Biochemist: The target is a STAS/SEC14 domain-containing protein from an Anaerolineae bacterium.

Target sequence: MPYNLKWGNDEQTLLYLTLEGALSWEQLYESMQGMKDWADSVSHPIVTITDVTRADKLPLSNVLKLKPAFAIKSENTRLAIIVGMPSFQQTMVNLFMSLYKQLAGEVPVAFVETIEKAEALAARELVK

Starting minibinder: MSRRRVSPRILRILRRAVRRAKRIARRYGVDGRRLARSAIAFVFAPELDEEDLEELVEELLSA

Structure prediction before any mutation:
Amino acid sequence: MPYNLKWGNDEQTLLYLTLEGALSWEQLYESMQGMKDWADSVSHPIVTITDVTRADKLPLSNVLKLKPAFAIKSENTRLAIIVGMPSFQQTMVNLFMSLYKQLAGEVPVAFVETIEKAEALAARELVK
Amino acid sequence: MSRRRVSPRILRILRRAVRRAKRIARRYGVDGRRLARSAIAFVFAPELDEEDLEELVEELLSA
Repeated sequence: MPYNLKWGNDEQTLLYLTLEGALSWEQLYESMQGMKDWADSVSHPIVTITDVTRADKLPLSNVLKLKPAFAIKSENTRLAIIVGMPSFQQTMVNLFMSLYKQLAGEVPVAFVETIEKAEALAARELVK
Repeated sequence: MSRRRVSPRILRILRRAVRRAKRIARRYGVDGRRLARSAIAFVFAPELDEEDLEELVEELLSA
């Protein structure tokens, strides 16, 4: 399985998605739908950490496949933290998020370089 | 679908997205037309078929 979902605590307020190796666009959508399903299984706010440090880069030449991914969101996600995304990919995600925001609303996203920084940021968000 | 029916608000959003895509393309050395087309398609897929999409792309890139 090129991705894994788990709760990071017994309170189910921190949700980890880890991507590893090569993922097709379809597998990426499956992982994001899984994350939404897990987020929707609770009614309280959560923070997500998606670690892509060990994932292969997505082919950006077919960005039409990104649109369904932006529609896969959970109302209770307070912050989505992405770990290890290269700068070009971050810039592309930011472009498409700004389009999505103007059309459909947004979930706040943060990019960090390490899982340790992600966990520190998540801890700050969860005490709010 | 009528090619003339895209709202002024949506066209403004698209023109801004095309400008941003061109700046990104210059920064990273990638094809600006292809990236701009993808940004336009992001808004309208799957509502447009390929022919209508190409016509809108030509309109926005020529403006």

Structural biologist: All structures and binding effects here are computed predictions, not experimental measurements.

Biochemist: What happens with A39P and F42H in the binder's second helix?

Structural biologist: Predicted affinity falls, and the variant cannot be placed reliably on the target. In the parent, Ala39 grazes the target's Phe96 and Leu99, while Phe42 nestles among Leu66, Lys67, Phe70, Phe96, Leu99 and Tyr100. Proline could disrupt the helix, and histidine is polar for such a greasy pocket, so either may be responsible.

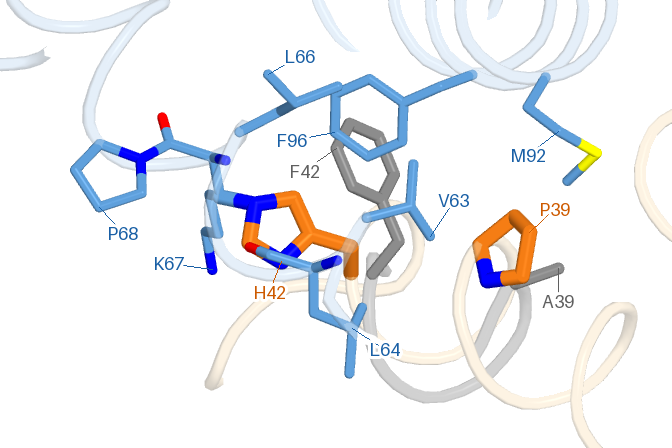
F42H and A39P near the target's Leu66, Lys67 and Phe96, with old side chains gray, new ones orange and target residues blue. Only one of the repeated predictions is pictured each time, with dashes for its possible hydrogen bonds; a bond that most other predictions lack is treated as absent in the text.

Biochemist: And Y28F in the first helix, with A45D in the loop after the second?

Structural biologist: Predicted affinity rises, making this the new parent. Phe28 gives up tyrosine's hydrogen bond to the target's Thr91, but still lies against Phe88 and Thr91 and adds Ser87. Asp45 keeps alanine's hydrogen bond to the target's Lys67, made through the backbone. The binder's Ile24 also reaches Met92, and its Leu35 reaches Phe88. Extra packing may explain the gain, though neither mutation is isolated.

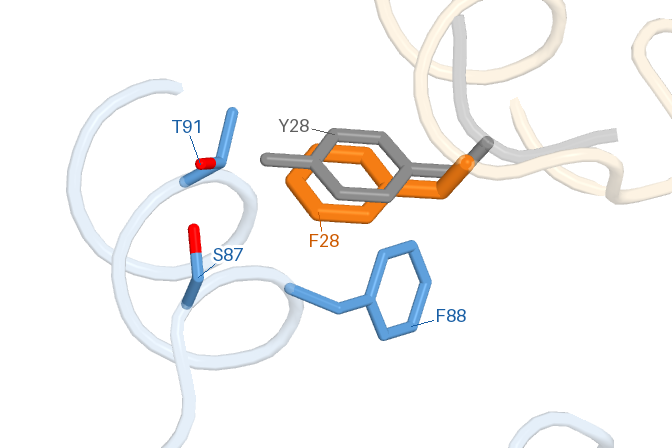
Y28F beside the target's Ser87, Phe88 and Thr91.

Biochemist: How does F28L with F42Y fare?

Structural biologist: There is a large fall in predicted affinity, with no trustworthy bound structure. Leucine removes the ring that meets the target's Phe88, while tyrosine brings a hydroxyl to the pocket lined by Phe70, Phe96 and Leu99. Burying that hydroxyl without a partner could be costly, but that is an inference.

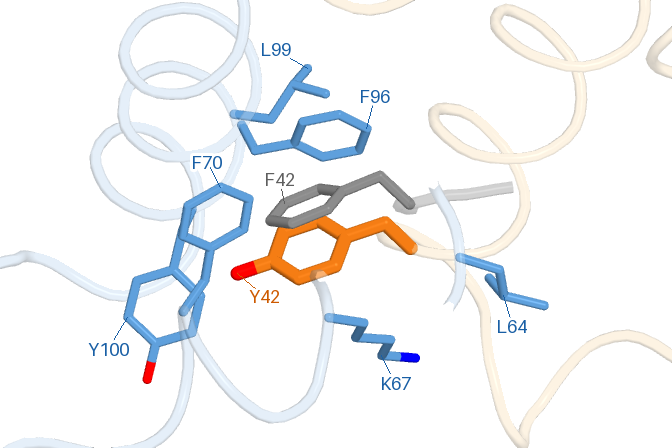
F42Y among the target's Lys67, Phe70, Phe96, Leu99 and Tyr100.

Biochemist: What about A17G in the first helix and A39V in the second?

Structural biologist: Predicted affinity rises sharply, and both mutations carry forward. Ala39 only skims the target's Leu95, Phe96 and Leu99, whereas Val39 presses against them. Gly17 largely gives up alanine's contact with Leu99. The binder's Leu35 gains Leu95 and Phe96, and its Ser38 gains Phe96, while Ile24 leaves Phe88 and Met92. Valine plausibly fills a hydrophobic gap, and glycine may let the binder settle differently, but their shares cannot be separated.

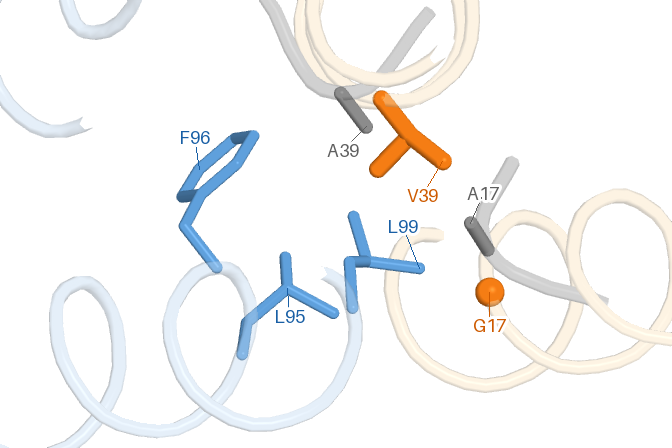
A39V and A17G next to the target's Leu95, Phe96 and Leu99.

Biochemist: What do R9W and I13D do in the first helix?

Structural biologist: They bring a steep fall in predicted affinity. The parent's Arg9 hydrogen-bonds to the backbone of the target's Gln102, whereas Trp9 merely rests against that residue. Asp13 still touches Gln102, but puts a charge where isoleucine offers a nonpolar surface. The binder's Leu35 also loses Leu95 and Phe96, suggesting a disturbance that spreads across the interface.

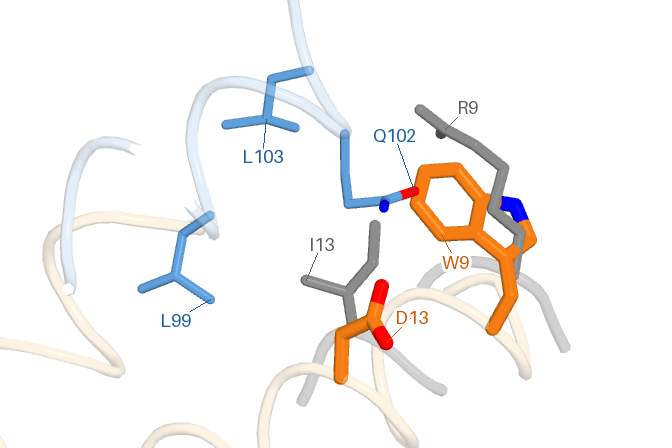
I13D and R9W near the target's Leu99, Gln102 and Leu103.

Biochemist: Suppose the second helix carries L35Q and V43M.

Structural biologist: Predicted affinity falls a long way. Leu35 covers the target's Met92, Leu95 and Phe96, but Gln35 trades those for Phe88. Met43 retains valine's contact with Leu103 and adds Leu99, yet the binder's Val39 loses Phe96 and its Phe42 loses Leu64 and Leu66. A polar amide probably suits this oily patch poorly, though methionine may contribute too.

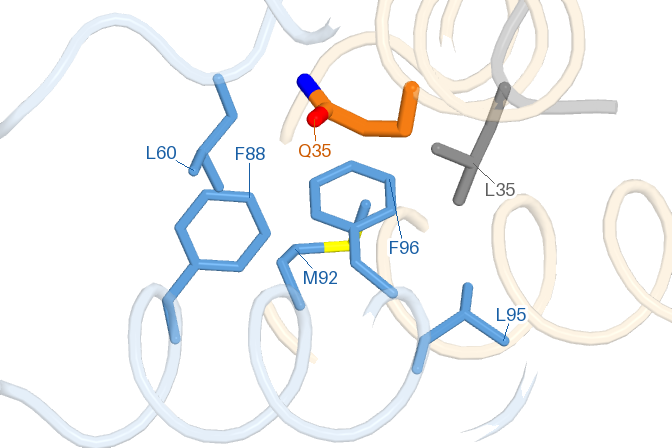
L35Q beside the target's Phe88, Met92, Leu95 and Phe96.

Biochemist: And V39R, F42Y and D45W together?

Structural biologist: Predicted affinity falls heavily, and how this variant would sit is uncertain. Arginine puts a long, charged side chain where Val39 meets the target's Leu95, Phe96 and Leu99. Tyrosine again adds a hydroxyl at the Phe42 pocket, and tryptophan adds bulk where Asp45 touches Leu64. Any of these could interfere.

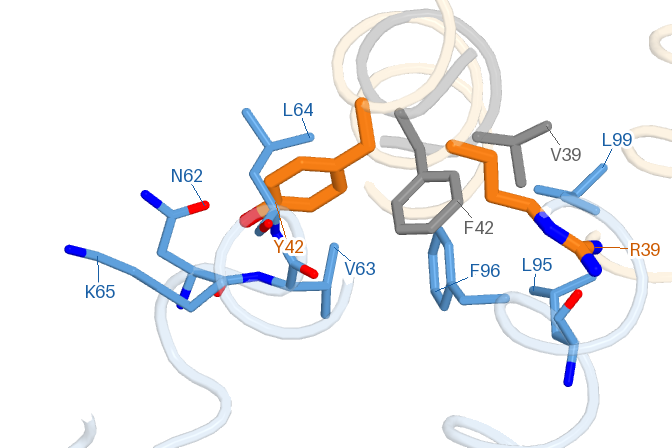
F42Y and V39R near the target's Leu64, Leu95, Phe96 and Leu99, with the variant laid onto the parent's pose.

Biochemist: What comes of R9A with D45P?

Structural biologist: The result is a large fall in predicted affinity. Ala9 has no lasting contact with the target, so the hydrogen bond to Gln102 disappears. In the loop, Pro45 touches Lys67 where Asp45 touches Leu64. The binder's Leu35 and Ser38 also come away from Phe96. The missing hydrogen bond, a stiffer loop or both could account for it.

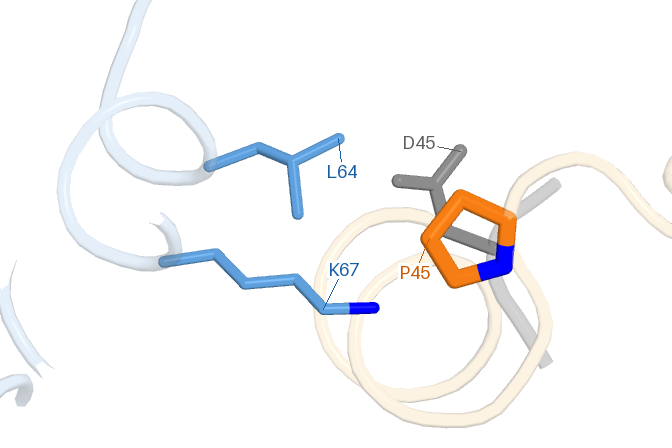
D45P near the target's Leu64 and Lys67.

Biochemist: How about R3W near the N-terminus, with G32A and I40V in the second helix?

Structural biologist: Predicted affinity rises, and this variant becomes the parent. None of these positions touches the target steadily, before or after. Elsewhere, the binder's Phe42 loses Leu66 and its Asp45 loosens from Leu64, so the contacts do not explain the gain. Alanine favors a helix more than glycine does, which might help the binder's fold.

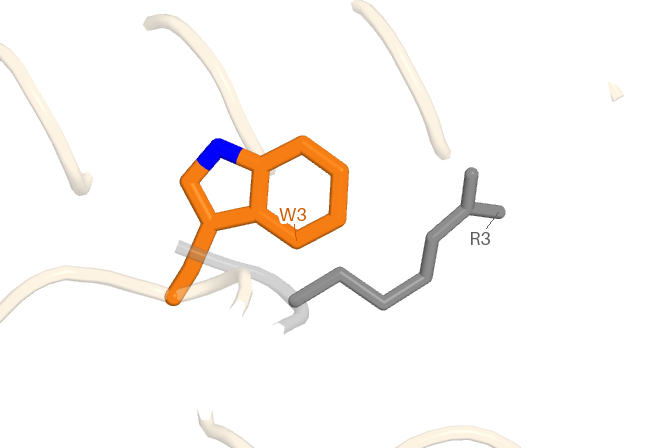
R3W, with no target residue close enough to be drawn.

Biochemist: What is the effect of R9N, A21M and L35F?

Structural biologist: Predicted affinity falls substantially. Asn9 does not keep the hydrogen bond to the target's Gln102. Met21 makes firmer contact with Leu95 than alanine does, but Phe35 exchanges Leu95 and Phe96 for Leu60 and Phe88, keeping Met92. The binder's Val39 also loses Leu99. The larger side chains may crowd the patch despite being hydrophobic.

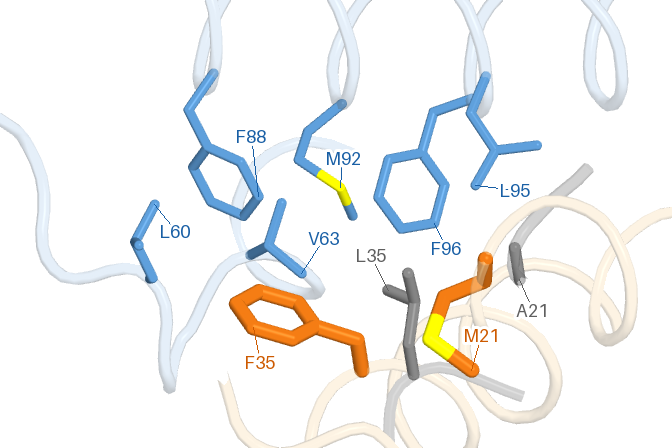
L35F and A21M near the target's Leu60, Phe88, Met92, Leu95 and Phe96.

Biochemist: And I13V paired with L35Y?

Structural biologist: Here predicted affinity falls. Val13 preserves isoleucine's contact with the target's Gln102, while Tyr35 keeps Met92 but lets go of Leu95 and Phe96. A new hydrogen bond from the binder's Arg20 to the target's Ser98 apparently does not compensate. A flat ring may fit here less well than branched leucine.

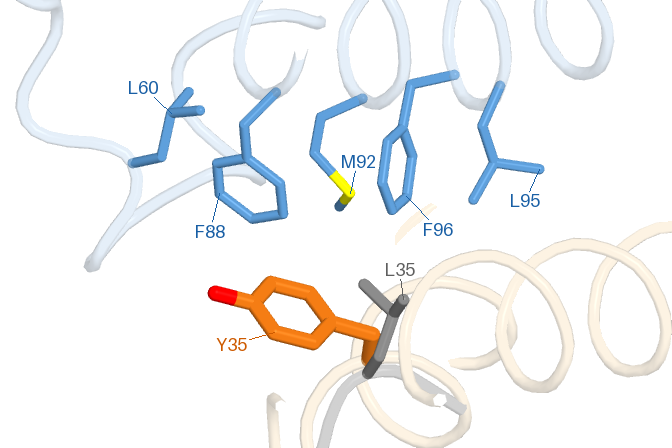
L35Y beside the target's Met92, Leu95 and Phe96.

Biochemist: Where do R9E and F42L leave the design?

Structural biologist: Far below the parent, as predicted affinity falls sharply. Glu9 reverses the charge and cannot donate arginine's hydrogen bond to the target's Gln102. Leu42 holds on to Phe96 and Leu99 but loses Leu64, Lys67, Phe70 and Tyr100, along with the backbone hydrogen bond to Lys67. Leucine seems too small for the pocket, although the change at position 9 clouds that reading.

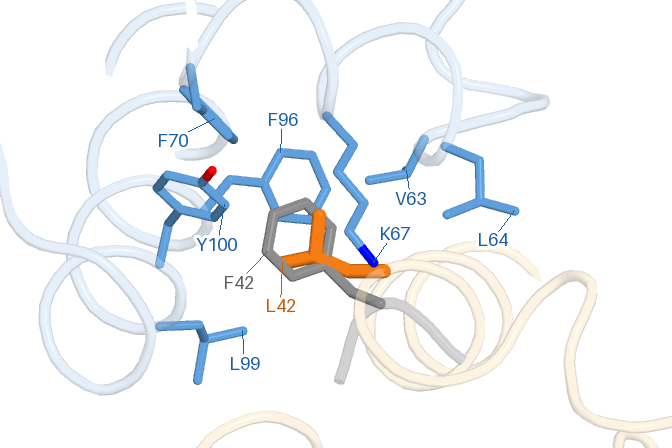
F42L among the target's Lys67, Phe70, Phe96, Leu99 and Tyr100.

Biochemist: What about R16S, L35M and F42H?

Structural biologist: A large fall in predicted affinity follows. Ser16 drops arginine's faint contact with the target's Gln102. Met35 keeps Met92 and gains Phe88, but leaves Leu95 and Phe96. His42 still meets Lys67, Phe70, Phe96 and Leu99, yet loses Leu64, Tyr100 and the backbone hydrogen bond. Both hydrophobic sites look less well filled, which may explain the result.

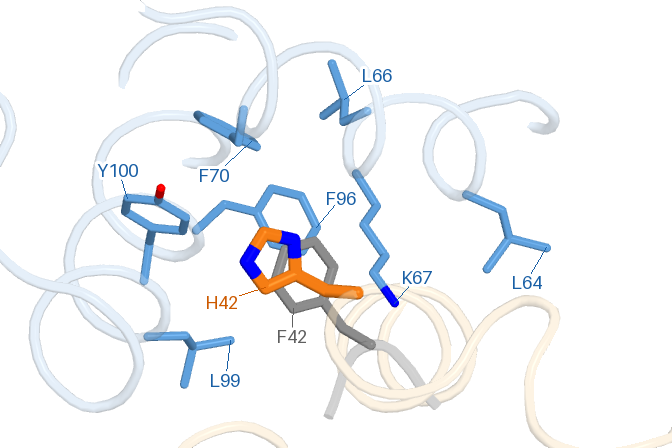
F42H among the target's Lys67, Phe70, Phe96 and Leu99.

Biochemist: How does the binder respond to R20I and F42N?

Structural biologist: Its predicted affinity falls steeply. Ile20 lies against the target's Leu95, as arginine does. Asn42 forms hydrogen bonds to the backbone of Val63 and Lys67 and still touches Lys67 and Phe96, but abandons Leu64, Phe70, Leu99 and Tyr100. Those polar bonds seem a poor exchange for a buried aromatic ring.

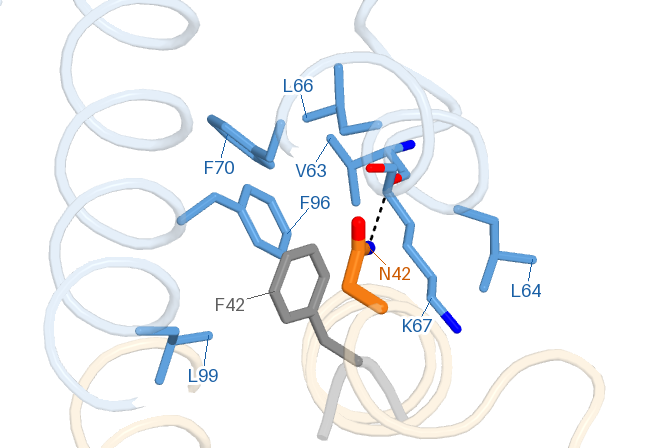
F42N near the target's Val63, Lys67, Phe70 and Phe96.

Biochemist: What happens with R9K, I10V and A21N, all in the first helix?

Structural biologist: Predicted affinity falls markedly, and the binding geometry becomes unreliable. In the parent, Arg9 bonds to the target's Gln102, Ile10 brushes Leu103 and Ala21 brushes Leu95. Lysine keeps the charge but has a different reach and hydrogen-bonding geometry, while asparagine is polar and a poor helix former. The cause remains unresolved.

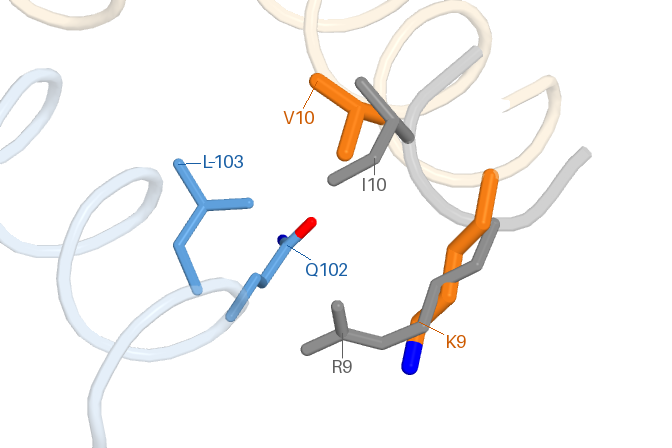
R9K and I10V near the target's Gln102 and Leu103.

Biochemist: And F28Y with D45A, restoring the starting residues at both positions?

Structural biologist: Predicted affinity is essentially unchanged, so the parent stays. Tyr28 touches the target's Phe88 and Thr91, as phenylalanine does, and regains the hydrogen bond to Thr91. Ala45 loses only aspartate's slight contact with Leu64. The earlier benefit of Y28F with A45D therefore seems to depend on the rest of the binder.

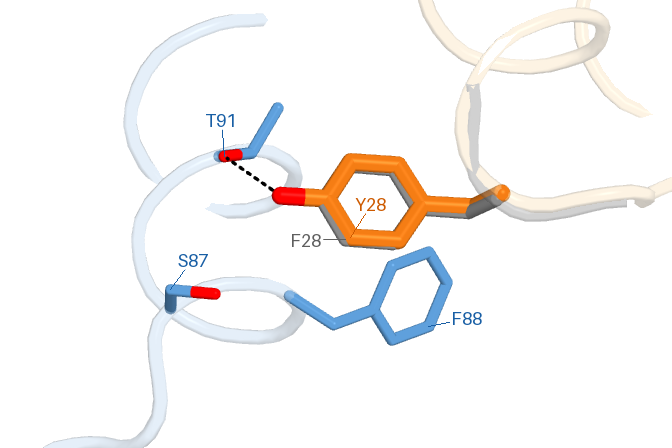
F28Y beside the target's Ser87, Phe88 and Thr91.

Biochemist: Which design is best overall?

Structural biologist: The one carrying R3W, A17G, Y28F, G32A, A39V, I40V and A45D. Its predicted affinity is far above that of the starting design, and its interface is modelled with confidence.

Final sequence: MSWRRVSPRILRILRRGVRRAKRIARRFGVDARRLARSVVAFVFDPELDEEDLEELVEELLSA

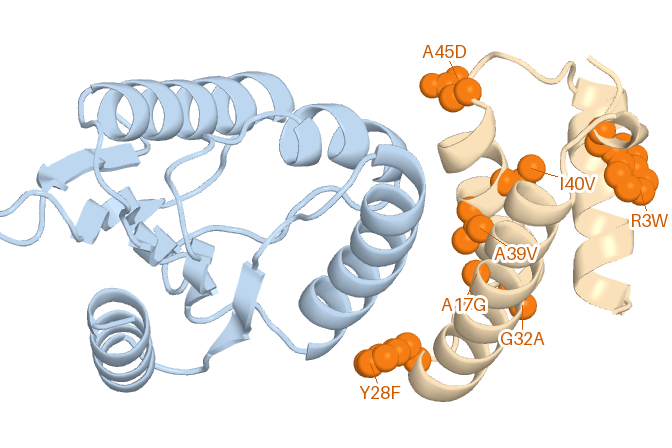
The whole final complex, with the target pale blue, the binder pale orange and side chains that differ from the start as orange spheres.

Biochemist: So what does this target want from a binder?

Structural biologist: The predictions favor closely fitting hydrophobic side chains along the target's helical surface. The binder's Phe42 fills the pocket formed by Leu64, Lys67, Phe70, Phe96, Leu99 and Tyr100. Leu35 covers Met92, Leu95 and Phe96, and a compact Val39 meets Phe96 and Leu99, a residue introduced together with Gly17. Position 28 accepts phenylalanine or tyrosine against Phe88 and Thr91. At the edge, Arg9 supplies a hydrogen bond to the backbone of the target's Gln102, while the binder's Ile13, Ile24 and Val43 add nonpolar packing.

The predictions disfavor variants with smaller or more polar residues at binder position 42, rings, glutamine or methionine at 35, proline or arginine at 39, or any tested replacement for Arg9. Since every variant combines mutations, these preferences rest on recurring patterns and modelled contacts rather than on isolated effects.